Interviewer: The target is Staphylococcus immunodominant antigen B: MNQMTKVVIATSLSVGALLGATSVGAQLPTDAHAATAQKAPYYTYKGVFNYKSNNALEDKNFYQALKADNFKYEGLKVGQSTRADVEKALGKDLKKYYAKKGITYYEKNDVIIGIDDHNKLVNLTLLVDKVEHSDKAIRDHVKSGEIFDAKTTQVAFYPGNSIVIKAKGSMA

The starting design is a 74-residue minibinder: DELEDNFDFLFFITPVIVDRRVKKSRKKRKIKKLLREIKREYYRRFKENPEKAHEILSEAVDELDRRIKEILSQ

In silico complex, binder last:
């Protein structure tokens, strides 16, 4: 199920428009134009993220989307999606992994999923320990200890380990 | 505060990775012991100097990466 990774990534920089499927920046970036407001790119990932040939970590649009709160995994958006959305996207066979601070963490396909006691997705952790050169790729785009602070989420990067996307204000 | 939560999660998620990747029980135990030592040390530093939270988190990440690789290479 990782074919979509290549399609999404291969739609690279004209991506915003051409996937059709993501329609990111669907209007032409040049209309009405203004140097004033270019929409940040959207990035949608489907399939197994923790796969050795994953190229998302080398794609600057992936990081720009994370900074702009424009990232979705399997259609899921941290801080908005619900347990029902998670089950619809990833199935009900989520392996319970741990619980603390009112959040239950599940694992599926090397993705950690934190759902709070109001059934909201508050943490989506992408494991990257199997991704080739993940530590270098992240270091090339993100300073050690840097936190992307977006509108509704924040993102922490642990090179060679994980990318942690969490809802602001949560204990995740 | 947000940096503290990220710091907590680092020490939650790293043992998860270790359990998945490290087969030898001796190396696994050494890494988990290392995680406890580093967690205690860096939490103390964070409490003493919360204004340096970014620096402290950065140093913890770098030290963990270096020392875990060192253990795995043995």
């Amino acid at each position: 199920m990782n074919q979509m990774t290549k399609v999404v990534i291969a739609t690279s920089l004209s991506v915003g428009a051409l996937l059709g499927a993501t329609s990111v920046g669907a209007q032409l970036p040049t209309d009405a134009h203004a140097a004033t407001a270019q929409k940040a790119p959207y990035y949608t990932y489907k399939g197994v993220f923790n796969y050795k040939s994953n190229n998302a970590l080398e794609d600057k649009n992936f990081y720009q989307a994370l900074k702009a709160d424009n990232f979705k995994y399997e259609g899921l958006k941290v801080g908005q999606s619900t347990r029902a959305d998670v089950e619809k996207a990833l199935g009900k066979d989520l392996k319970k992994y741990y619980a603390k601070k009112g959040i239950t963490y599940y694992e599926k396909n090397d993705v950690i999923i934190g759902i709070d006691d109001h059934n909201k997705l508050v943490n989506l952790t992408l494991l990257v320990d199997k991704v080739e050169h993940s530590d270098k790729a992240i270091r090339d785009h993100v300073k050690s200890g840097e936190i992307f602070d977006a509108k509704t989420t924040q993102v922490a990067f642990y090179p060679g380990n994980s990318i942690v996307i969490k809802a602001k204000g949560s204990m995740a | 505060d947000e940096l503290e939560d990220n710091f907590d999660f680092l020490f939650f998620i790293t043992p998860v990775i270790v359990d998945r990747r490290v087969k030898k029980s001796r190396k696994k135990r050494k890494i988990k012991k290392l995680l406890r030592e580093i967690k205690r040390e860096y939490y103390r530093r964070f409490k003493e100097n919360p204004e340096k939270a970014h620096e402290i988190l950065s140093e913890a990440v770098d030290e963990l990466d270096r020392r875990i690789k060192e253990i795995l290479s043995q």

Where do they meet?

Designer: Binder helix 1 lies across target strands bearing Y97, T125, L127 and Y158, while helix 3 reaches the target's D135, R139 and G145. All structures and binding outcomes here are computed, not measured.

Interviewer: What do the binder mutations V16F, L57N and V61D do?

Designer: Predicted affinity is essentially unchanged. In helix 1, F16 adds packing against target E107, I112 and L127. In helix 3, N57 and D61 hydrogen-bond to the target's G145 backbone. More contacts bring no net benefit, so the start remains the working design.

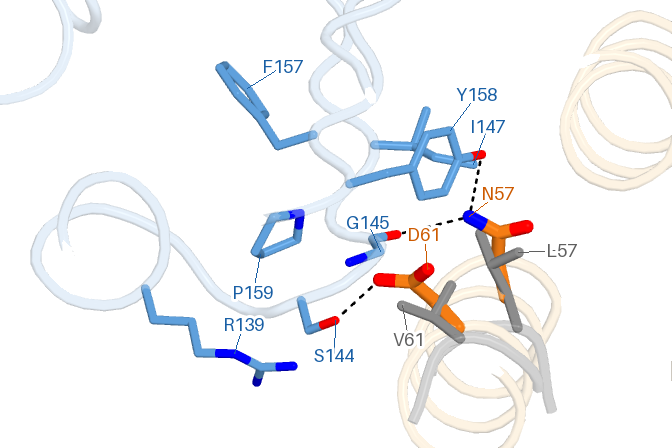
V61D and L57N near target S144, G145 and Y158, with old side chains gray, new ones orange and target residues blue. Dashes in these pictures mark polar contacts in a single prediction; the text counts only contacts that most of the models share.

Interviewer: What about N6R?

Designer: It is strongly disfavored by the calculation. N6, in helix 1, rests against target I147 and hydrogen-bonds to Q154. With arginine, the binder cannot be placed reliably; perhaps a long, positive side chain suits this spot poorly.

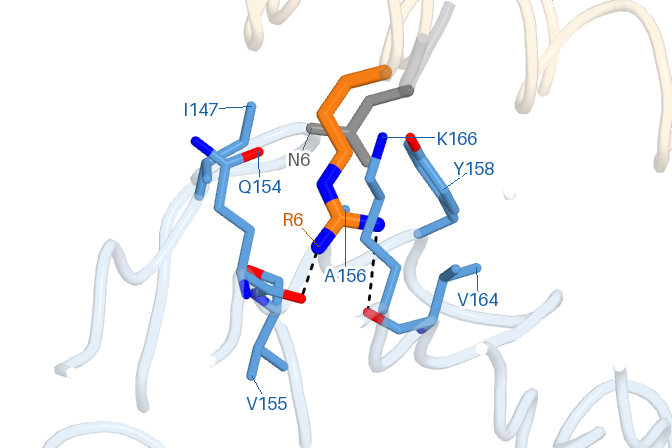
N6R with target I147, Q154 and K166.

Interviewer: And D8E, I13V and D62E together?

Designer: A predicted loss. Binder I13 packs against target T125 and L127, whereas the shorter valine only grazes the surface. E8 switches its salt bridge from target K101 to K100, E62 loses the bridge to target R139, and the binder shifts. No single mutation can be blamed.

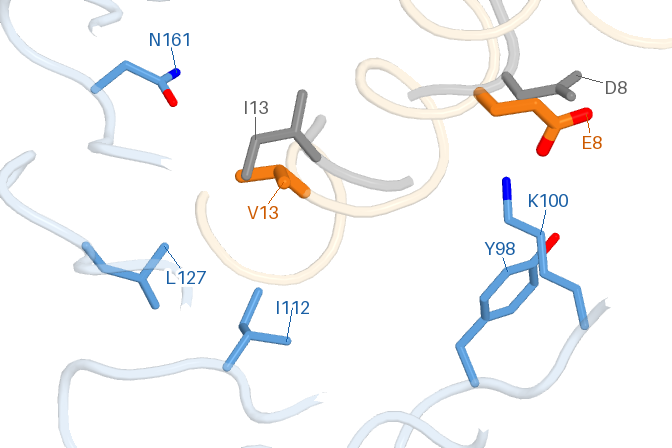
I13V and D8E near target K100 and L127, with the old binder overlaid on the new pose.

Interviewer: How do F9Y, L10Y and H54K fare?

Designer: They are expected to enhance affinity, and this variant becomes the working design. Binder Y9 keeps the ring's packing and adds hydrogen bonds to target N123 and T125. Y10 still meets target Y158, and K54 remains peripheral. The Y9 hydroxyl plausibly helps, though its effect isn't isolated.

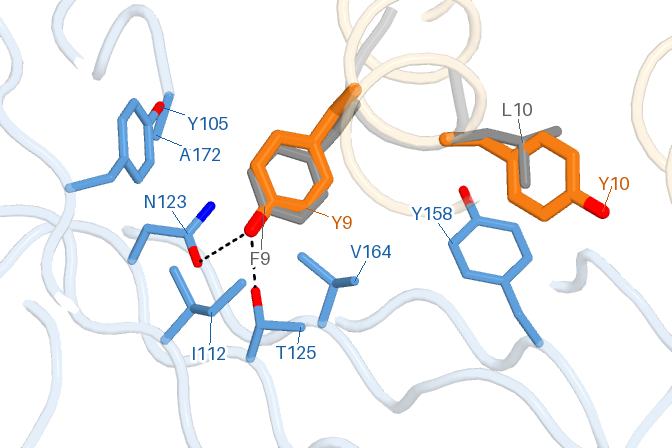
F9Y and L10Y with target N123, T125 and Y158.

Interviewer: What happens with I17K?

Designer: It is expected to reduce affinity. In helix 1, lysine retains isoleucine's contacts with target D129 and N161 but loses L127, suggesting that this hydrophobic contact matters.

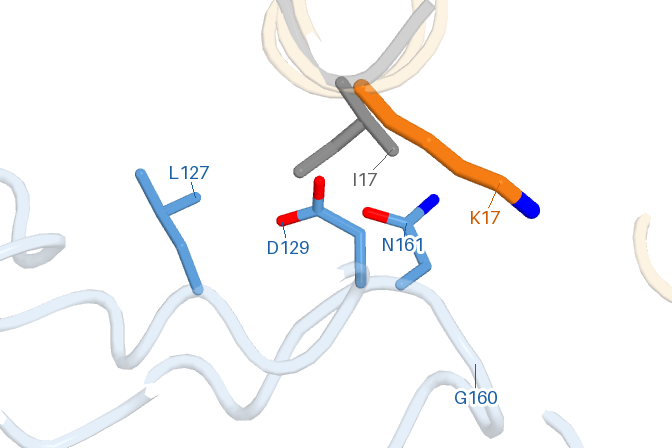
I17K beside target L127, D129 and N161.

Interviewer: And I17K combined with K24S and S73A?

Designer: A large predicted loss, with no dependable binding arrangement. Neither the binder's loop residue K24 nor S73 in helix 3 consistently touches the target beforehand, so contacts don't explain the further drop.

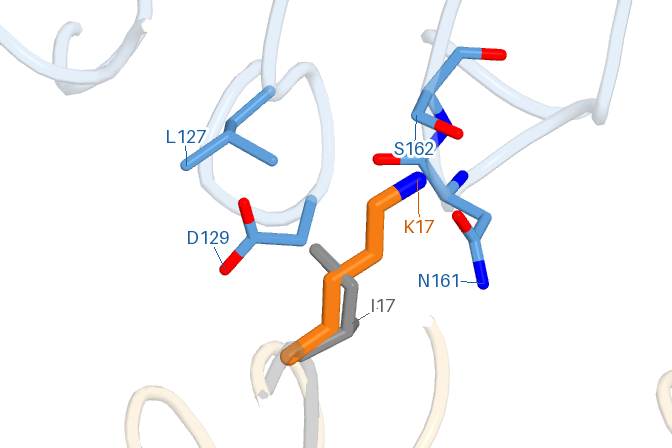
I17K near target L127 and D129, with the variant overlaid on the earlier pose.

Interviewer: What about I17W with R21S?

Designer: The calculation disfavors the pair. Binder S21 gains a hydrogen bond to target D129, but tryptophan, like lysine, misses target L127. Isoleucine's shape may matter more than bulk, although R21S could contribute.

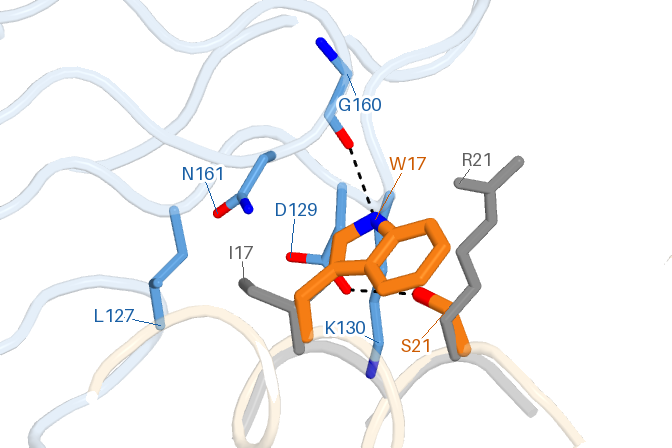
I17W and R21S with target L127, D129 and N161.

Interviewer: How about R20Q and D65Q?

Designer: That variant is expected to reduce affinity. Binder R20 forms salt bridges with target E107, D110 and D129, which neutral glutamine cannot replace. Q65 hydrogen-bonds to target D135 but gives up a bridge to R139. Either mutation could be costly.

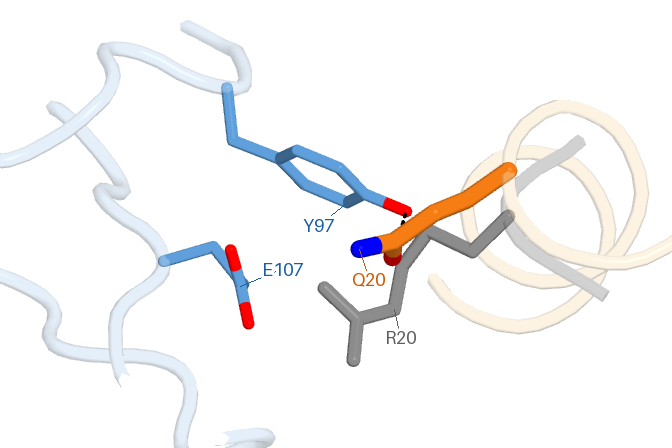
R20Q near target Y97 and E107, with the old binder overlaid on the new pose.

Interviewer: What does D65W do?

Designer: It gives a predicted loss. In helix 3, D65 pairs with target R139 but sits near the target's like-charged D135. Tryptophan exchanges both for packing against target G160, apparently a poor trade.

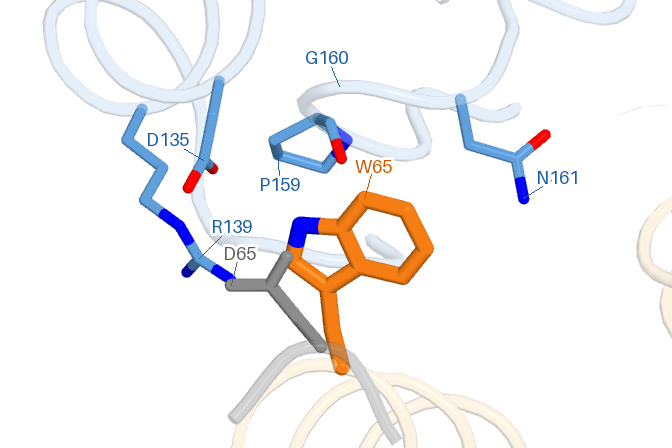
D65W with target D135, R139 and G160.

Interviewer: And D65N?

Designer: It is favored by the calculation and joins the working design. Asparagine hydrogen-bonds to the target's P159 backbone. Tryptophan also removes the charge, so relieving repulsion seems insufficient; a small, neutral hydrogen-bonding group probably fits better.

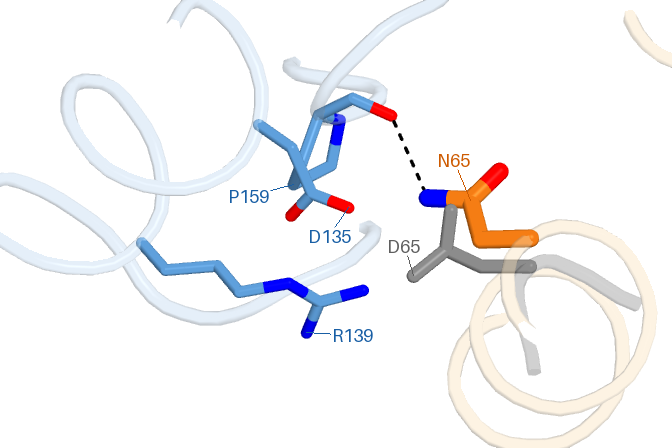
D65N with target D135, R139 and P159.

Interviewer: What comes of N6R, Y9F and T14N?

Designer: A large predicted loss. This time binder R6 has a pose, keeping target I147 and Q154 while lying against positively charged K166. F9 loses the hydrogen bond to target T125, and N14 keeps one to target N161. Arginine is suspect, given its result alone, but all three could contribute.

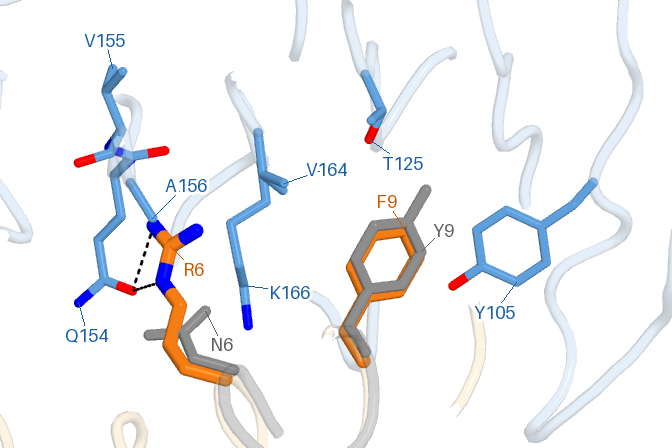
Y9F and N6R with target T125, Q154 and K166.

Interviewer: And T14N by itself?

Designer: It is disfavored by the calculation. Both side chains hydrogen-bond from helix 1 to target N161, so the contacts offer no clear reason.

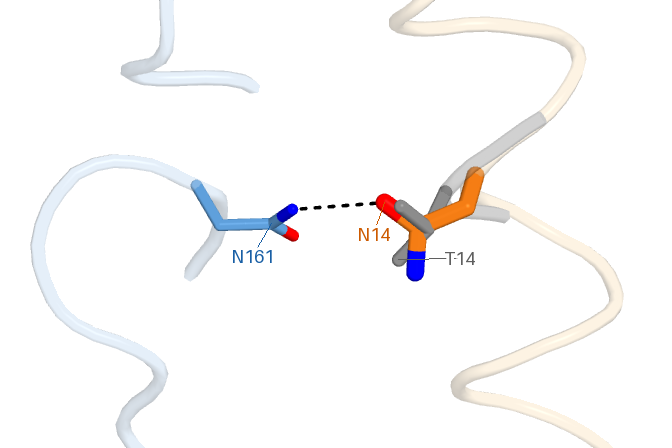
T14N beside target N161.

Interviewer: How do F12Y and K54E fare?

Designer: They are expected to reduce affinity sharply. Either ring at binder position 12 lies against target Y97 and Y98. E54 gains a hydrogen bond to the target's I147 backbone but brings negative charge beside target E146. Repulsion is plausible, though F12Y cannot be cleared.

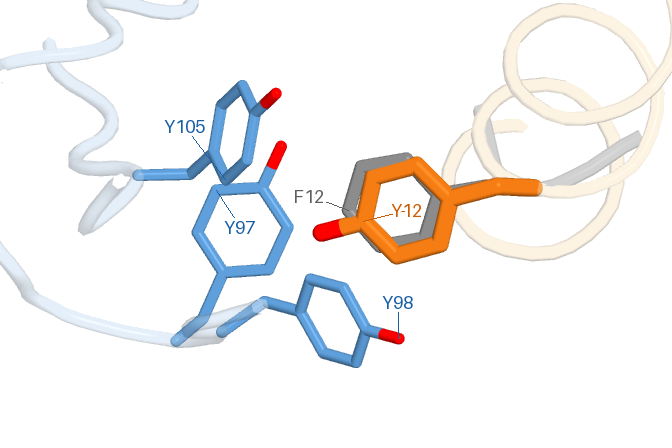
F12Y among target Y97, Y98 and Y105.

Interviewer: What about L3V, D8E and L57F?

Designer: The calculation strongly disfavors them. Binder position 3 still only brushes target I147, position 8 still lacks a steady partner, and F57 adds target I147 to its contact with Y158. These contacts leave the loss unexplained.

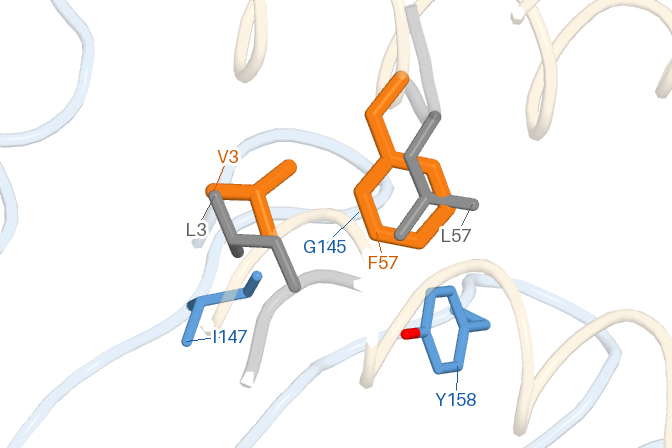
L57F and L3V near target I147 and Y158.

Interviewer: And E2D with N6Y?

Designer: A predicted gain, and both enter the working design. Where N6 meets target I147 and Q154, Y6 spreads across target L13, E146, I147, A156, F157 and Y158, hydrogen-bonding to the F157 backbone. Binder D2 now hydrogen-bonds to target Q154. The pose moves, bringing binder Y10 against target L13 while Y9 sheds some packing. The ring probably suits this largely hydrophobic patch, but neither mutation appears alone.

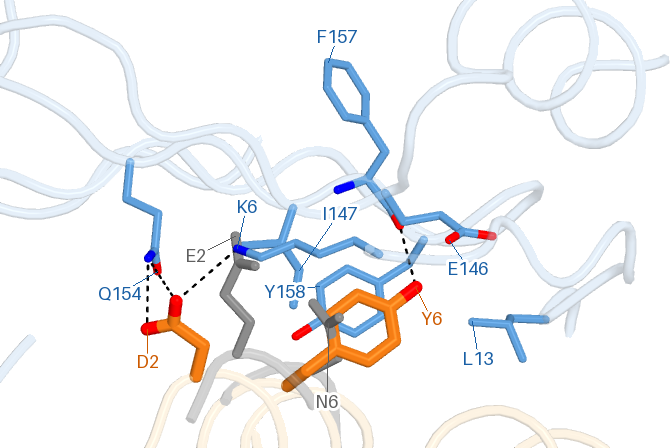
N6Y and E2D near target L13, I147, Q154 and F157, with the old binder overlaid on the new pose.

Interviewer: Which design comes out best overall?

Designer: That one, carrying E2D, N6Y, F9Y, L10Y, H54K and D65N: DDLEDYFDYYFFITPVIVDRRVKKSRKKRKIKKLLREIKREYYRRFKENPEKAKEILSEAVDELNRRIKEILSQ

It shows a large predicted gain over the start, with a confidently modelled interface. Binder K54 now forms a salt bridge with target E146, and binder N65 hydrogen-bonds to the backbone of target S14, G16 and A17.

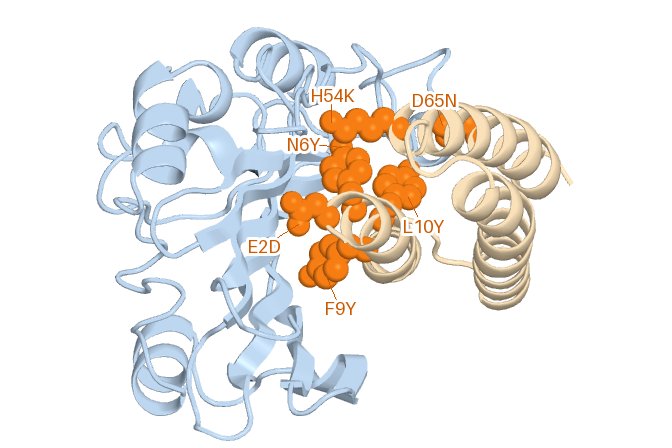
The final complex, with the target pale blue, the binder pale orange and side chains that differ from the start as orange spheres.

Interviewer: So what does this target want from a binder?

Designer: The predictions favor a helix whose tyrosines at 6, 9 and 10 both pack and hydrogen-bond around target Y158. Further along, they favor keeping binder F12 against the target's Y97 and Y98, isoleucines at 13 and 17 over target T125 and L127, threonine at 14 for target N161, and arginine at 20 for target D110. On helix 3, they favor a small neutral amide at 65.

They disfavor arginine at binder position 6, asparagine at 14, lysine at 17 and tryptophan at 65. Less certainly, because those mutations come in combinations, they argue against shortening I13, neutralizing R20 or placing an acid beside target E146.